Substitutions in a minibinder against a YdbC family protein

The target was a YdbC family protein from Alkalihalobacillus.

Target sequence: MLLKKIICTVRSGQEETFSIGQEQWKAIENCPGFIAQIGGWVKGRENVAMIAAAWDDLPSYKEFMENAHDPIYERTGQEGTIEKIEVRLDDSDGQGETILNEWLKSQNVSLEQEWSIGT

Starting binder sequence: GEYTVTIEDGLIVSASANGKQLLEFPGESAEKVVEALKKLKEAGVKLSGISEEDYDFLFFLISKASFLQ

Here is the predicted structure of the unmutated complex.
């Protein structure tokens, strides 16, 4: 299983635009190999968003990034709202879907229900 | 494997594969980093501790730097 972890620093005043855009990622729900995505804002750091996603494997994720991602991202309008983004990918063995919630909880994230996909 | 890319104001701040950082790229655009990595590969230079598979995937991620959400 591939884990994707995203840490976004959102530009001051762009948080609502970012959040509305994040809801549009629901379009990935039926992408081959997609499992789940959740996220929210870090408590006490209102401009920092964290998102965690699970995919079957690196090939499925690569197919998504090559064929489906860019048109969705363009529709979200999120590019202009992001000051800094860190993306982490990890396909280590023995990881389960519960890691998404565990990671976000450890980062003190308040989950945004409207950002949830596949749960 | 573990892969990390950090982008700030449209520029690559850092990139790593399995804890091995590509330290040549602070403040460079993804296009320039992709060009530099391509030249290193053509010259037969291997990045220390990075397998060819990890290199190719990190190269793929860096080429998508504007779209990593």
């Amino acid at each position: 299983m591939l884990l994707k972890k995203i840490i976004c620093t959102v530009r001051s005043g762009q948080e609502e635009t970012f959040s509305i855009g994040q809801e549009q990622w629901k379009a990935i729900e039926n992408c081959p190999g997609f499992i789940a995505q959740i996220g929210g804002w870090v408590k006490g750091r209102e401009n920092v968003a964290m998102i965690a996603a699970a995919w079957d494997d690196l090939p499925s994720y690569k197919e998504f990034m090559e064929n489906a991602h860019d048109p969705i991202y363009e529709r979200t309008g999120q590019e202009g709202t992001i000051e800094k983004i860190e993306v982490r990918l990890d396909d280590s063995d023995g990881q389960g879907e519960t890691i998404l919630n565990e990671w976000l909880k450890s980062q003190n994230v308040s989950l945004e229900q409207e950002w949830s996909i596949g749960t | 494997g573990e892969y990390t890319v950090t982008i700030e104001d449209g520029l690559i701040v850092s990139a790593s594969a399995n804890g091995k950082q590509l330290l040549e790229f602070p403040g460079e655009s993804a296009e320039k980093v992709v060009e530099a990595l391509k030249k290193l590969k053509e010259a037969g230079v291997k990045l220390s501790g990075i397998s060819e598979e990890d290199y190719d995937f990190l190269f793929f991620l860096i080429s998508k730097a504007s779209f990593l959400q």

All structures and effects on binding described here were inferred by computation, and none was measured.

1. The binder substitutions L61E/F67N were predicted to be deleterious relative to the starting design, which remained the parent sequence. Binder E61 still lay against target L89, but placed a carboxylate beside a hydrophobic side chain, a likely cost. In the C-terminal loop, N67 kept its contacts with target H69 and Y73 but lost that with D70. The effects of the two substitutions could not be separated.

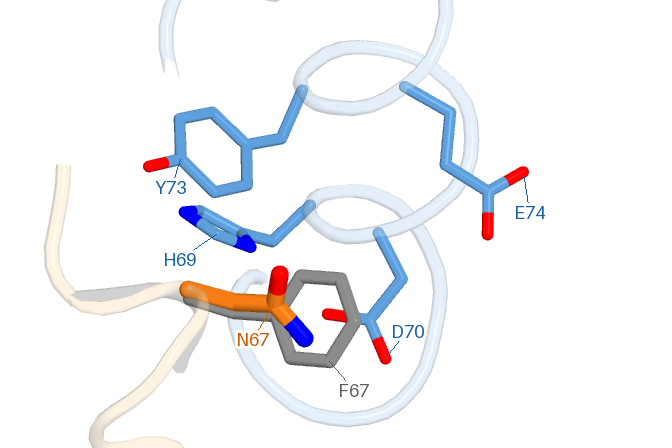
F67N beside target H69, D70, Y73 and E74, with the old side chain gray, the new one orange and target residues blue. Only one of the repeated predictions is pictured each time, with dashes for its possible hydrogen bonds; the description keeps to bonds found in a majority of the models.

2. I7R/F67V was predicted to be neutral, and the parent sequence was retained. On the binder's first strand, R7 preserved the backbone pairing with target I85 and exchanged packing against that residue for a salt bridge to target E79. The smaller V67 still touched target H69 and Y73, but lost the D70 contact and the backbone hydrogen bond to H69. Gains and losses may have cancelled.

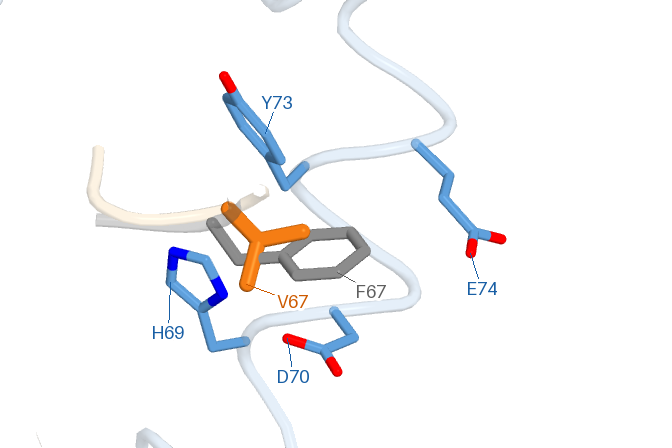
F67V with target H69, D70, Y73 and E74.

3. The K20I/F67R design ranked higher and became the parent sequence. Binder R67 stayed against target Y73, kept its backbone hydrogen bond to H69 and formed a salt bridge with E74. Binder L68 and Q69 also gained hydrogen bonds to target K4 and Q78, respectively. A long cationic side chain plausibly suited this aromatic and acidic patch, although I20, in a loop without persistent target contact, may also have contributed.

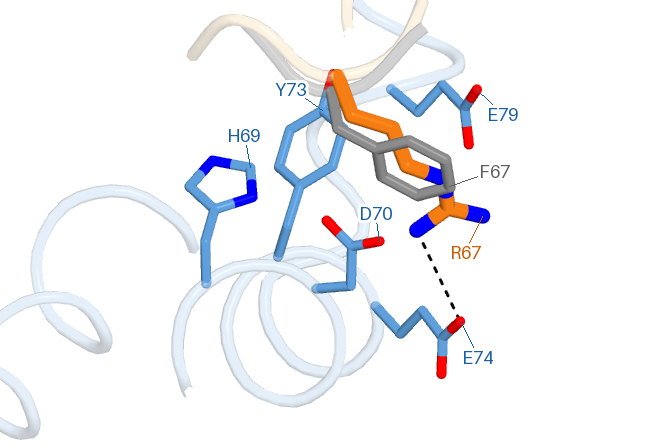
F67R with target H69, D70, Y73, E74 and E79.

4. With V5I/I7R/F60Y/L61F, the design ranked about level with the parent sequence and was not adopted. Strand pairing survived at binder positions 5 and 7, and R7 again paired with target E79. In the second helix, the larger F61 reached target V87 as well as L89, whereas Y60 retained only target K62, losing M65 and E66. Binder K64 also lost its polar bonds to target M65 and D70, perhaps offsetting the new contacts.

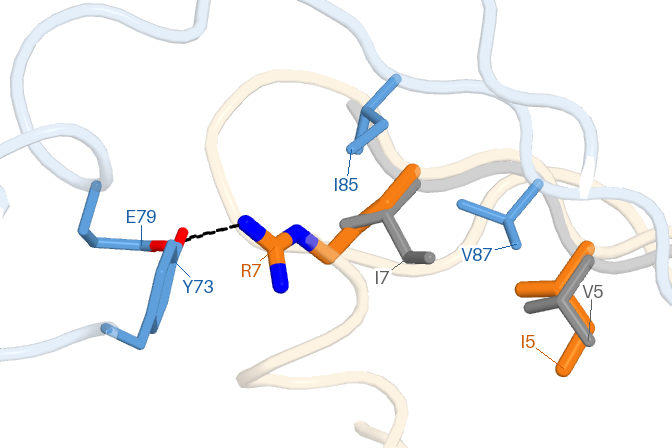
I7R and V5I with target Y73, E79, I85 and V87.

5. The F60I/K64L/R67Q/L68K design was predicted to bind far more weakly and was discarded. Binder I60 shifted toward target L58 and Y61, away from M65 and E66. The uncharged L64 and Q67 could not maintain the salt bridges to target D70 and E74. Binder K68 left hydrophobic target V87 and only grazed E79 and I82, while the tail lost hydrogen bonds to target K4 and Q22. Added packing elsewhere apparently did not compensate.

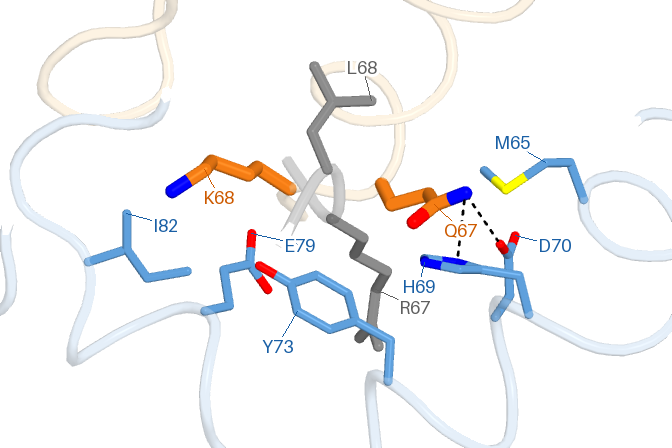
L68K and R67Q near target M65, H69, D70, Y73, E79 and I82, with the old binder superimposed on the new pose.

6. E2Y/Y3N/E8I/F57I ranked far lower than the parent sequence, which was kept. Binder Y3 had both packed against target L89 and paired with its backbone, but N3 made only glancing contact. The strand slipped by two residues, so that binder V5 paired with target L89 and binder I7 with target V87. In the helix, I57 retained target L58 but lost Y61 and L89. The altered register and reduced aromatic packing were both plausible causes.

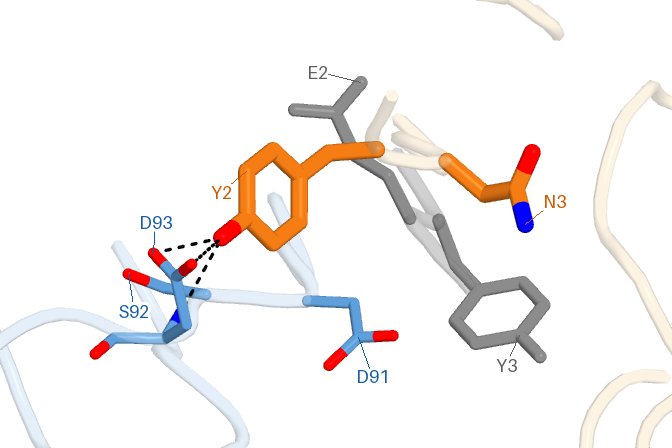
Y3N and E2Y near target D91, S92 and D93, with the old binder superimposed on the new pose.

7. Y3F/L68M was predicted to be harmful and was not carried forward. Binder F3 kept the backbone pairing with target L89 but no longer packed against it. Binder M68 still contacted target V87 but lost the backbone hydrogen bond to target K4. Each conservative substitution thus coincided with a lost interaction, and these losses may have outweighed a new salt bridge between binder R67 and target D70.

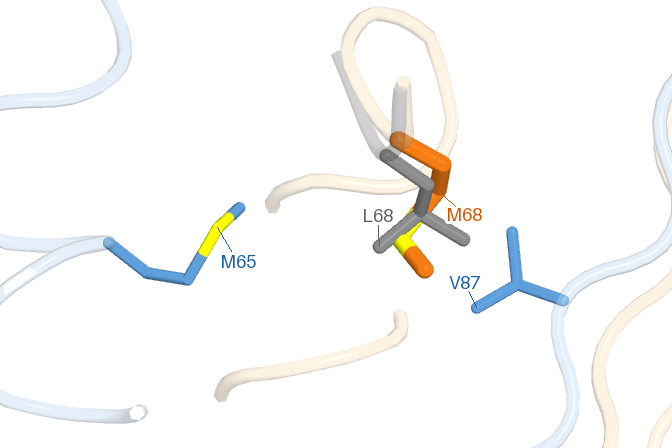
L68M with target M65 and V87.

8. The T4V/T6I/I7V/D9N design was predicted to bind more tightly and replaced the parent sequence. Binder V4 lay against target E86 and R88, as threonine had, and I6 extended from target K84 to E86. These β-branched hydrophobic residues may have favored the strand while covering the aliphatic parts of the charged target side chains. Binder V7 kept only its backbone pairing with target I85, and N9 replaced the salt bridge to target R11 with a hydrogen bond. No single substitution could be credited.

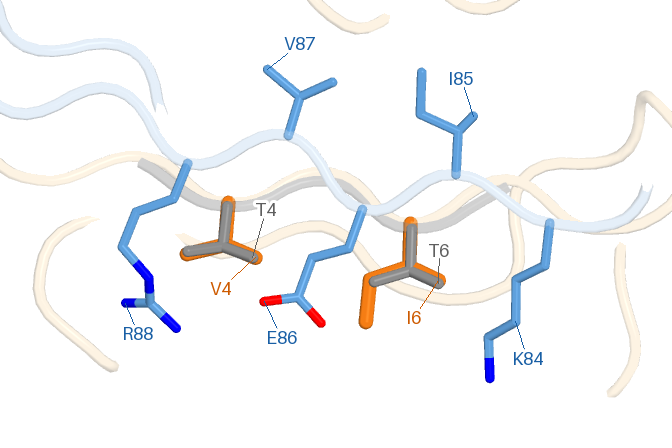
T4V and T6I with target K84, I85, E86, V87 and R88.

9. V4T/E8K/V45Y/R67N left the ranking essentially unchanged, so the parent sequence stood. Binder K8 removed a like-charge pairing with target E83, but binder T4 and E2 lost their interactions with target R88. Binder Y45 made no lasting target contact. N67 reproduced the contacts that arginine made in this parent with target H69, D70 and Y73, suggesting that a positive charge there was not essential.

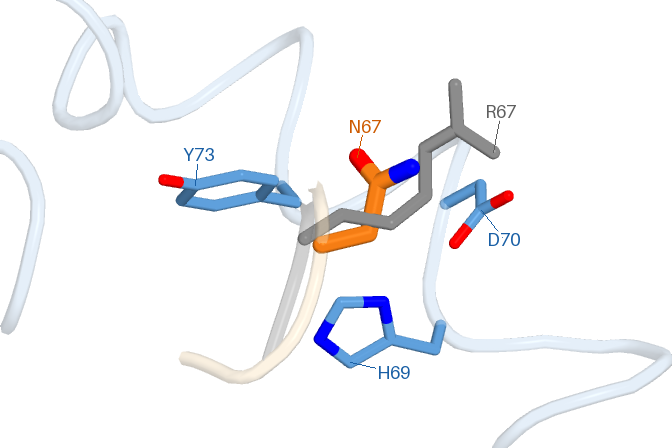
R67N with target H69, D70 and Y73.

10. G1Q/S29T/A30P/S66D was predicted to be beneficial, and all four substitutions entered the parent sequence. The contacts did not explain the gain. Binder Q1 kept the backbone pairing with target D91 but lost a further hydrogen bond to it, and D66 sat near the like-charged target E79. Binder T29 and P30 had no stable target contact, although proline at the start of the first helix might have stabilized the fold.

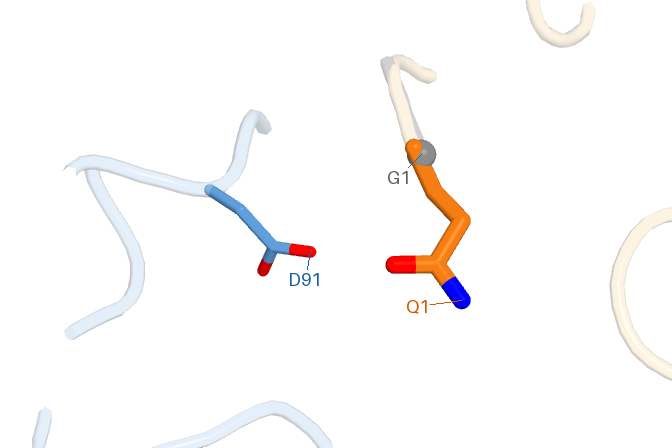
G1Q with target D91.

11. Y3D/V7M/R67Y/Q69Y ranked far lower and was rejected. The binder could not be placed reliably on the target, so its new contacts were unknown. In the parent sequence, Y3 had packed against target L58 and L89, a poor environment for aspartate, and R67 had formed a salt bridge with target D70. Binder Q69 had hydrogen-bonded to target Q22 and Q78 beside W25 and Y73, where tyrosine may have been too bulky.

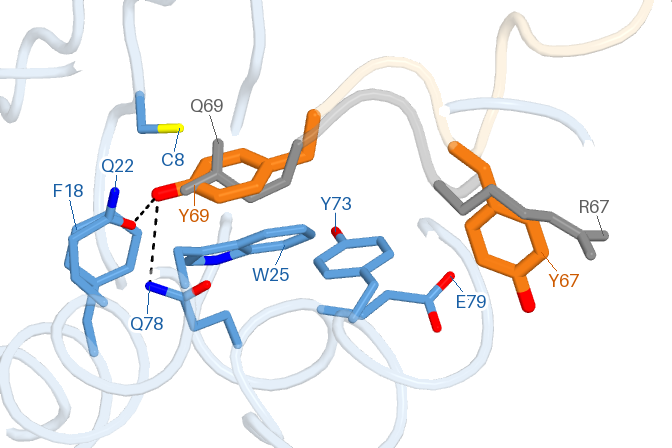
Q69Y and R67Y with target F18, Q22, W25, Y73, Q78 and E79.

12. For Q1R/R67E, binding was predicted to be weaker, and the parent sequence was unchanged. Binder R1 maintained the backbone pairing with target D91 and added a hydrogen bond to it. E67 still rested on target H69 and Y73, but lost its backbone hydrogen bond and faced target D70 with a like charge in place of a salt bridge. This charge reversal seemed the likelier cause.

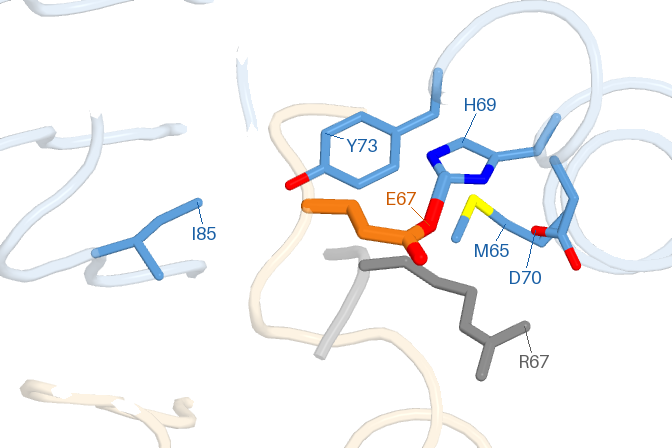
R67E with target M65, H69, D70, Y73 and I85.

13. A15L/K64R was predicted to be strongly deleterious and was dropped. No dependable binding mode emerged, leaving the cause uncertain. Binder K64 had packed against target M65, hydrogen-bonded to its backbone and paired with target D70, an arrangement that a broader guanidinium group might not fit. Alternatively, enlarging A15, a second-strand residue without persistent target contact, may have disturbed the binder's fold.

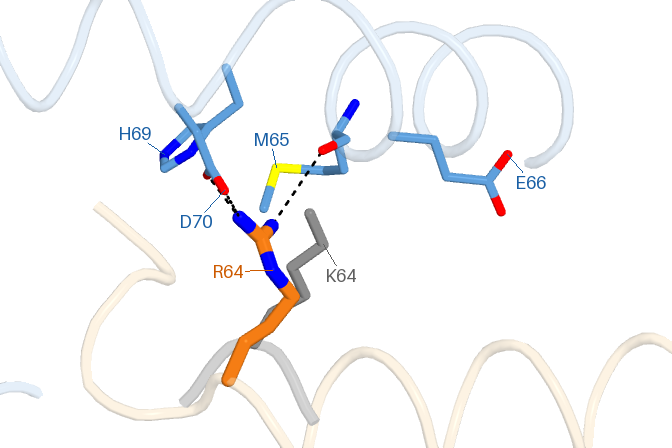
K64R with target M65, E66, H69 and D70.

14. The I6T/R67H design ranked lower than the parent sequence and was set aside. Binder T6 touched target K84 but no longer E86. H67 lay against target D70 and Y73 and kept the backbone hydrogen bond to H69, but histidine, mostly uncharged at neutral pH, formed no salt bridge. Either loss could have accounted for the result.

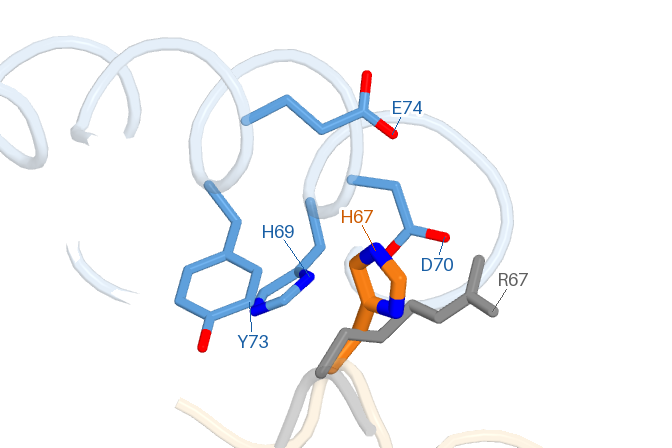
R67H with target H69, D70, Y73 and E74.

15. E8M/F57L/L61V/L68V was predicted to be very harmful and was not retained. Binder M8 relieved the like-charge pairing with target E83, but the other substitutions all shrank hydrophobic side chains. Binder L57 lost target Y61 and L89, although V61 still touched L89. Binder V68 moved from target V87 to I85 and lost its hydrogen bond to target K4. Poorer coverage of this hydrophobic surface probably contributed.

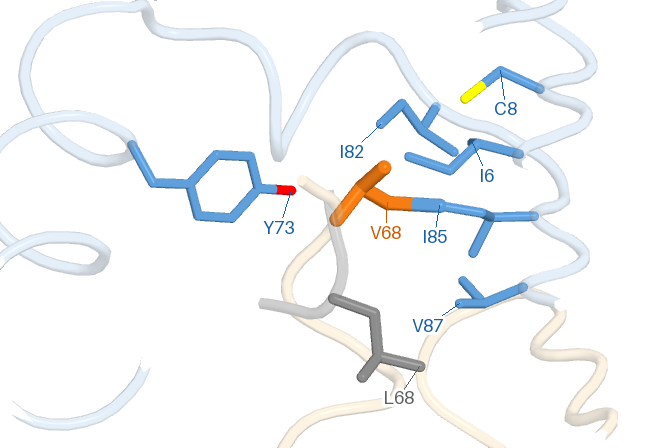
L68V with target I6, C8, Y73, I82, I85 and V87.

16. Q1G/R67K was predicted to be harmless but offered no clear gain, so the parent sequence was kept. Binder G1 preserved the backbone pairing with target D91 and regained a hydrogen bond to it. K67 lost contact with target H69 but stayed against Y73 and formed salt bridges with D70 and E74. Lysine therefore appeared to suit this acidic patch about as well as arginine.

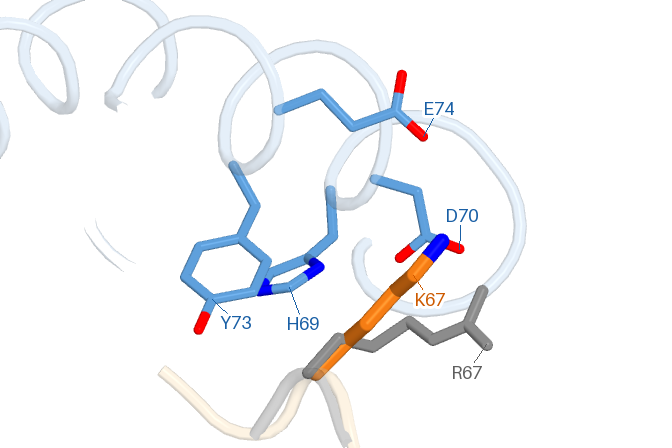
R67K with target H69, D70, Y73 and E74.

17. The I6F/F60L design was predicted to bind much more weakly and did not replace the parent sequence. Binder F6 retained target E86 but lost K84, and binder E2 no longer packed against target R88. In the helix, L60 kept target K62 and E66 but lost M65. That contact had also been lost with Y60 in design 4 without a net penalty, so its loss alone was not a sufficient explanation.

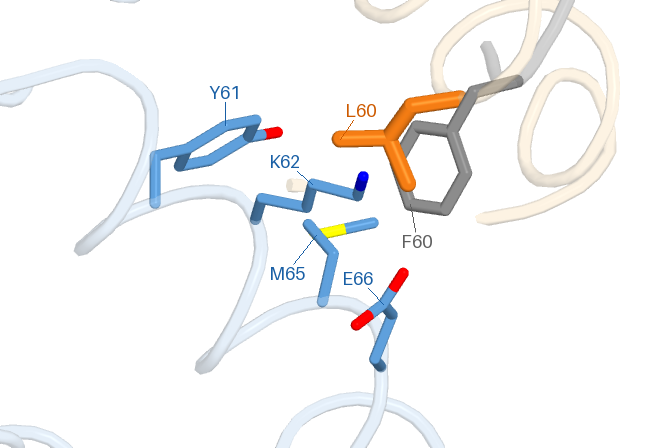
F60L with target Y61, K62, M65 and E66.

Design 10 was the best overall. It carried G1Q/T4V/T6I/I7V/D9N/K20I/S29T/A30P/S66D/F67R, ranked far higher than the starting design and had a confidently predicted interface.

Final binder sequence: QEYVVIVENGLIVSASANGIQLLEFPGETPEKVVEALKKLKEAGVKLSGISEEDYDFLFFLISKADRLQ

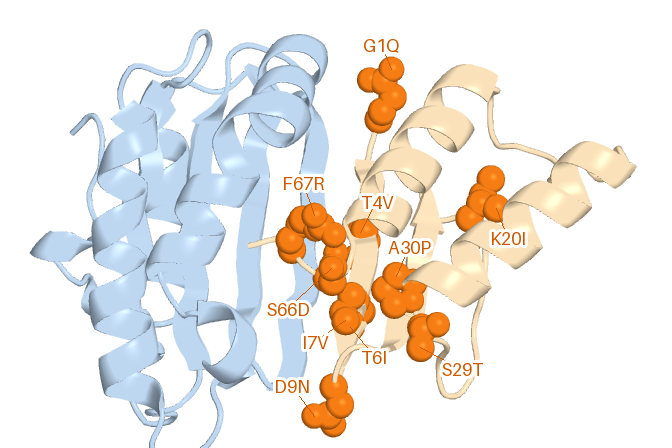
The final complex, with the target pale blue, the binder pale orange and side chains that differ from the start shown as orange spheres.

The predictions favored a binder whose N-terminal strand paired in register with target residues 83 to 91, through the backbone of binder positions 1, 3, 5, 7 and 9. The best design had tyrosine at position 3 against target L58 and L89, and β-branched hydrophobic residues at 4 and 6 over target K84, E86 and R88. In the second helix, the favored set was F57, F60 and a large hydrophobic residue at 61, covering target L58, Y61, M65 and L89, with binder K64 linking target M65 and D70. In the tail, the predictions favored arginine or lysine at 67 beside target D70, Y73 and E74, although asparagine was tolerated in one combination. They also favored leucine at 68 against target V87 and glutamine at 69 bonded to target Q22 and Q78.

Disfavored designs had acidic residues at binder positions 3, 61 or 67, aliphatic replacements for F57 or F60, phenylalanine at 6, or substitutions of Y3, K64, L68 or Q69. Because every design changed several residues at once, these predicted preferences applied more securely to the combinations than to any single substitution.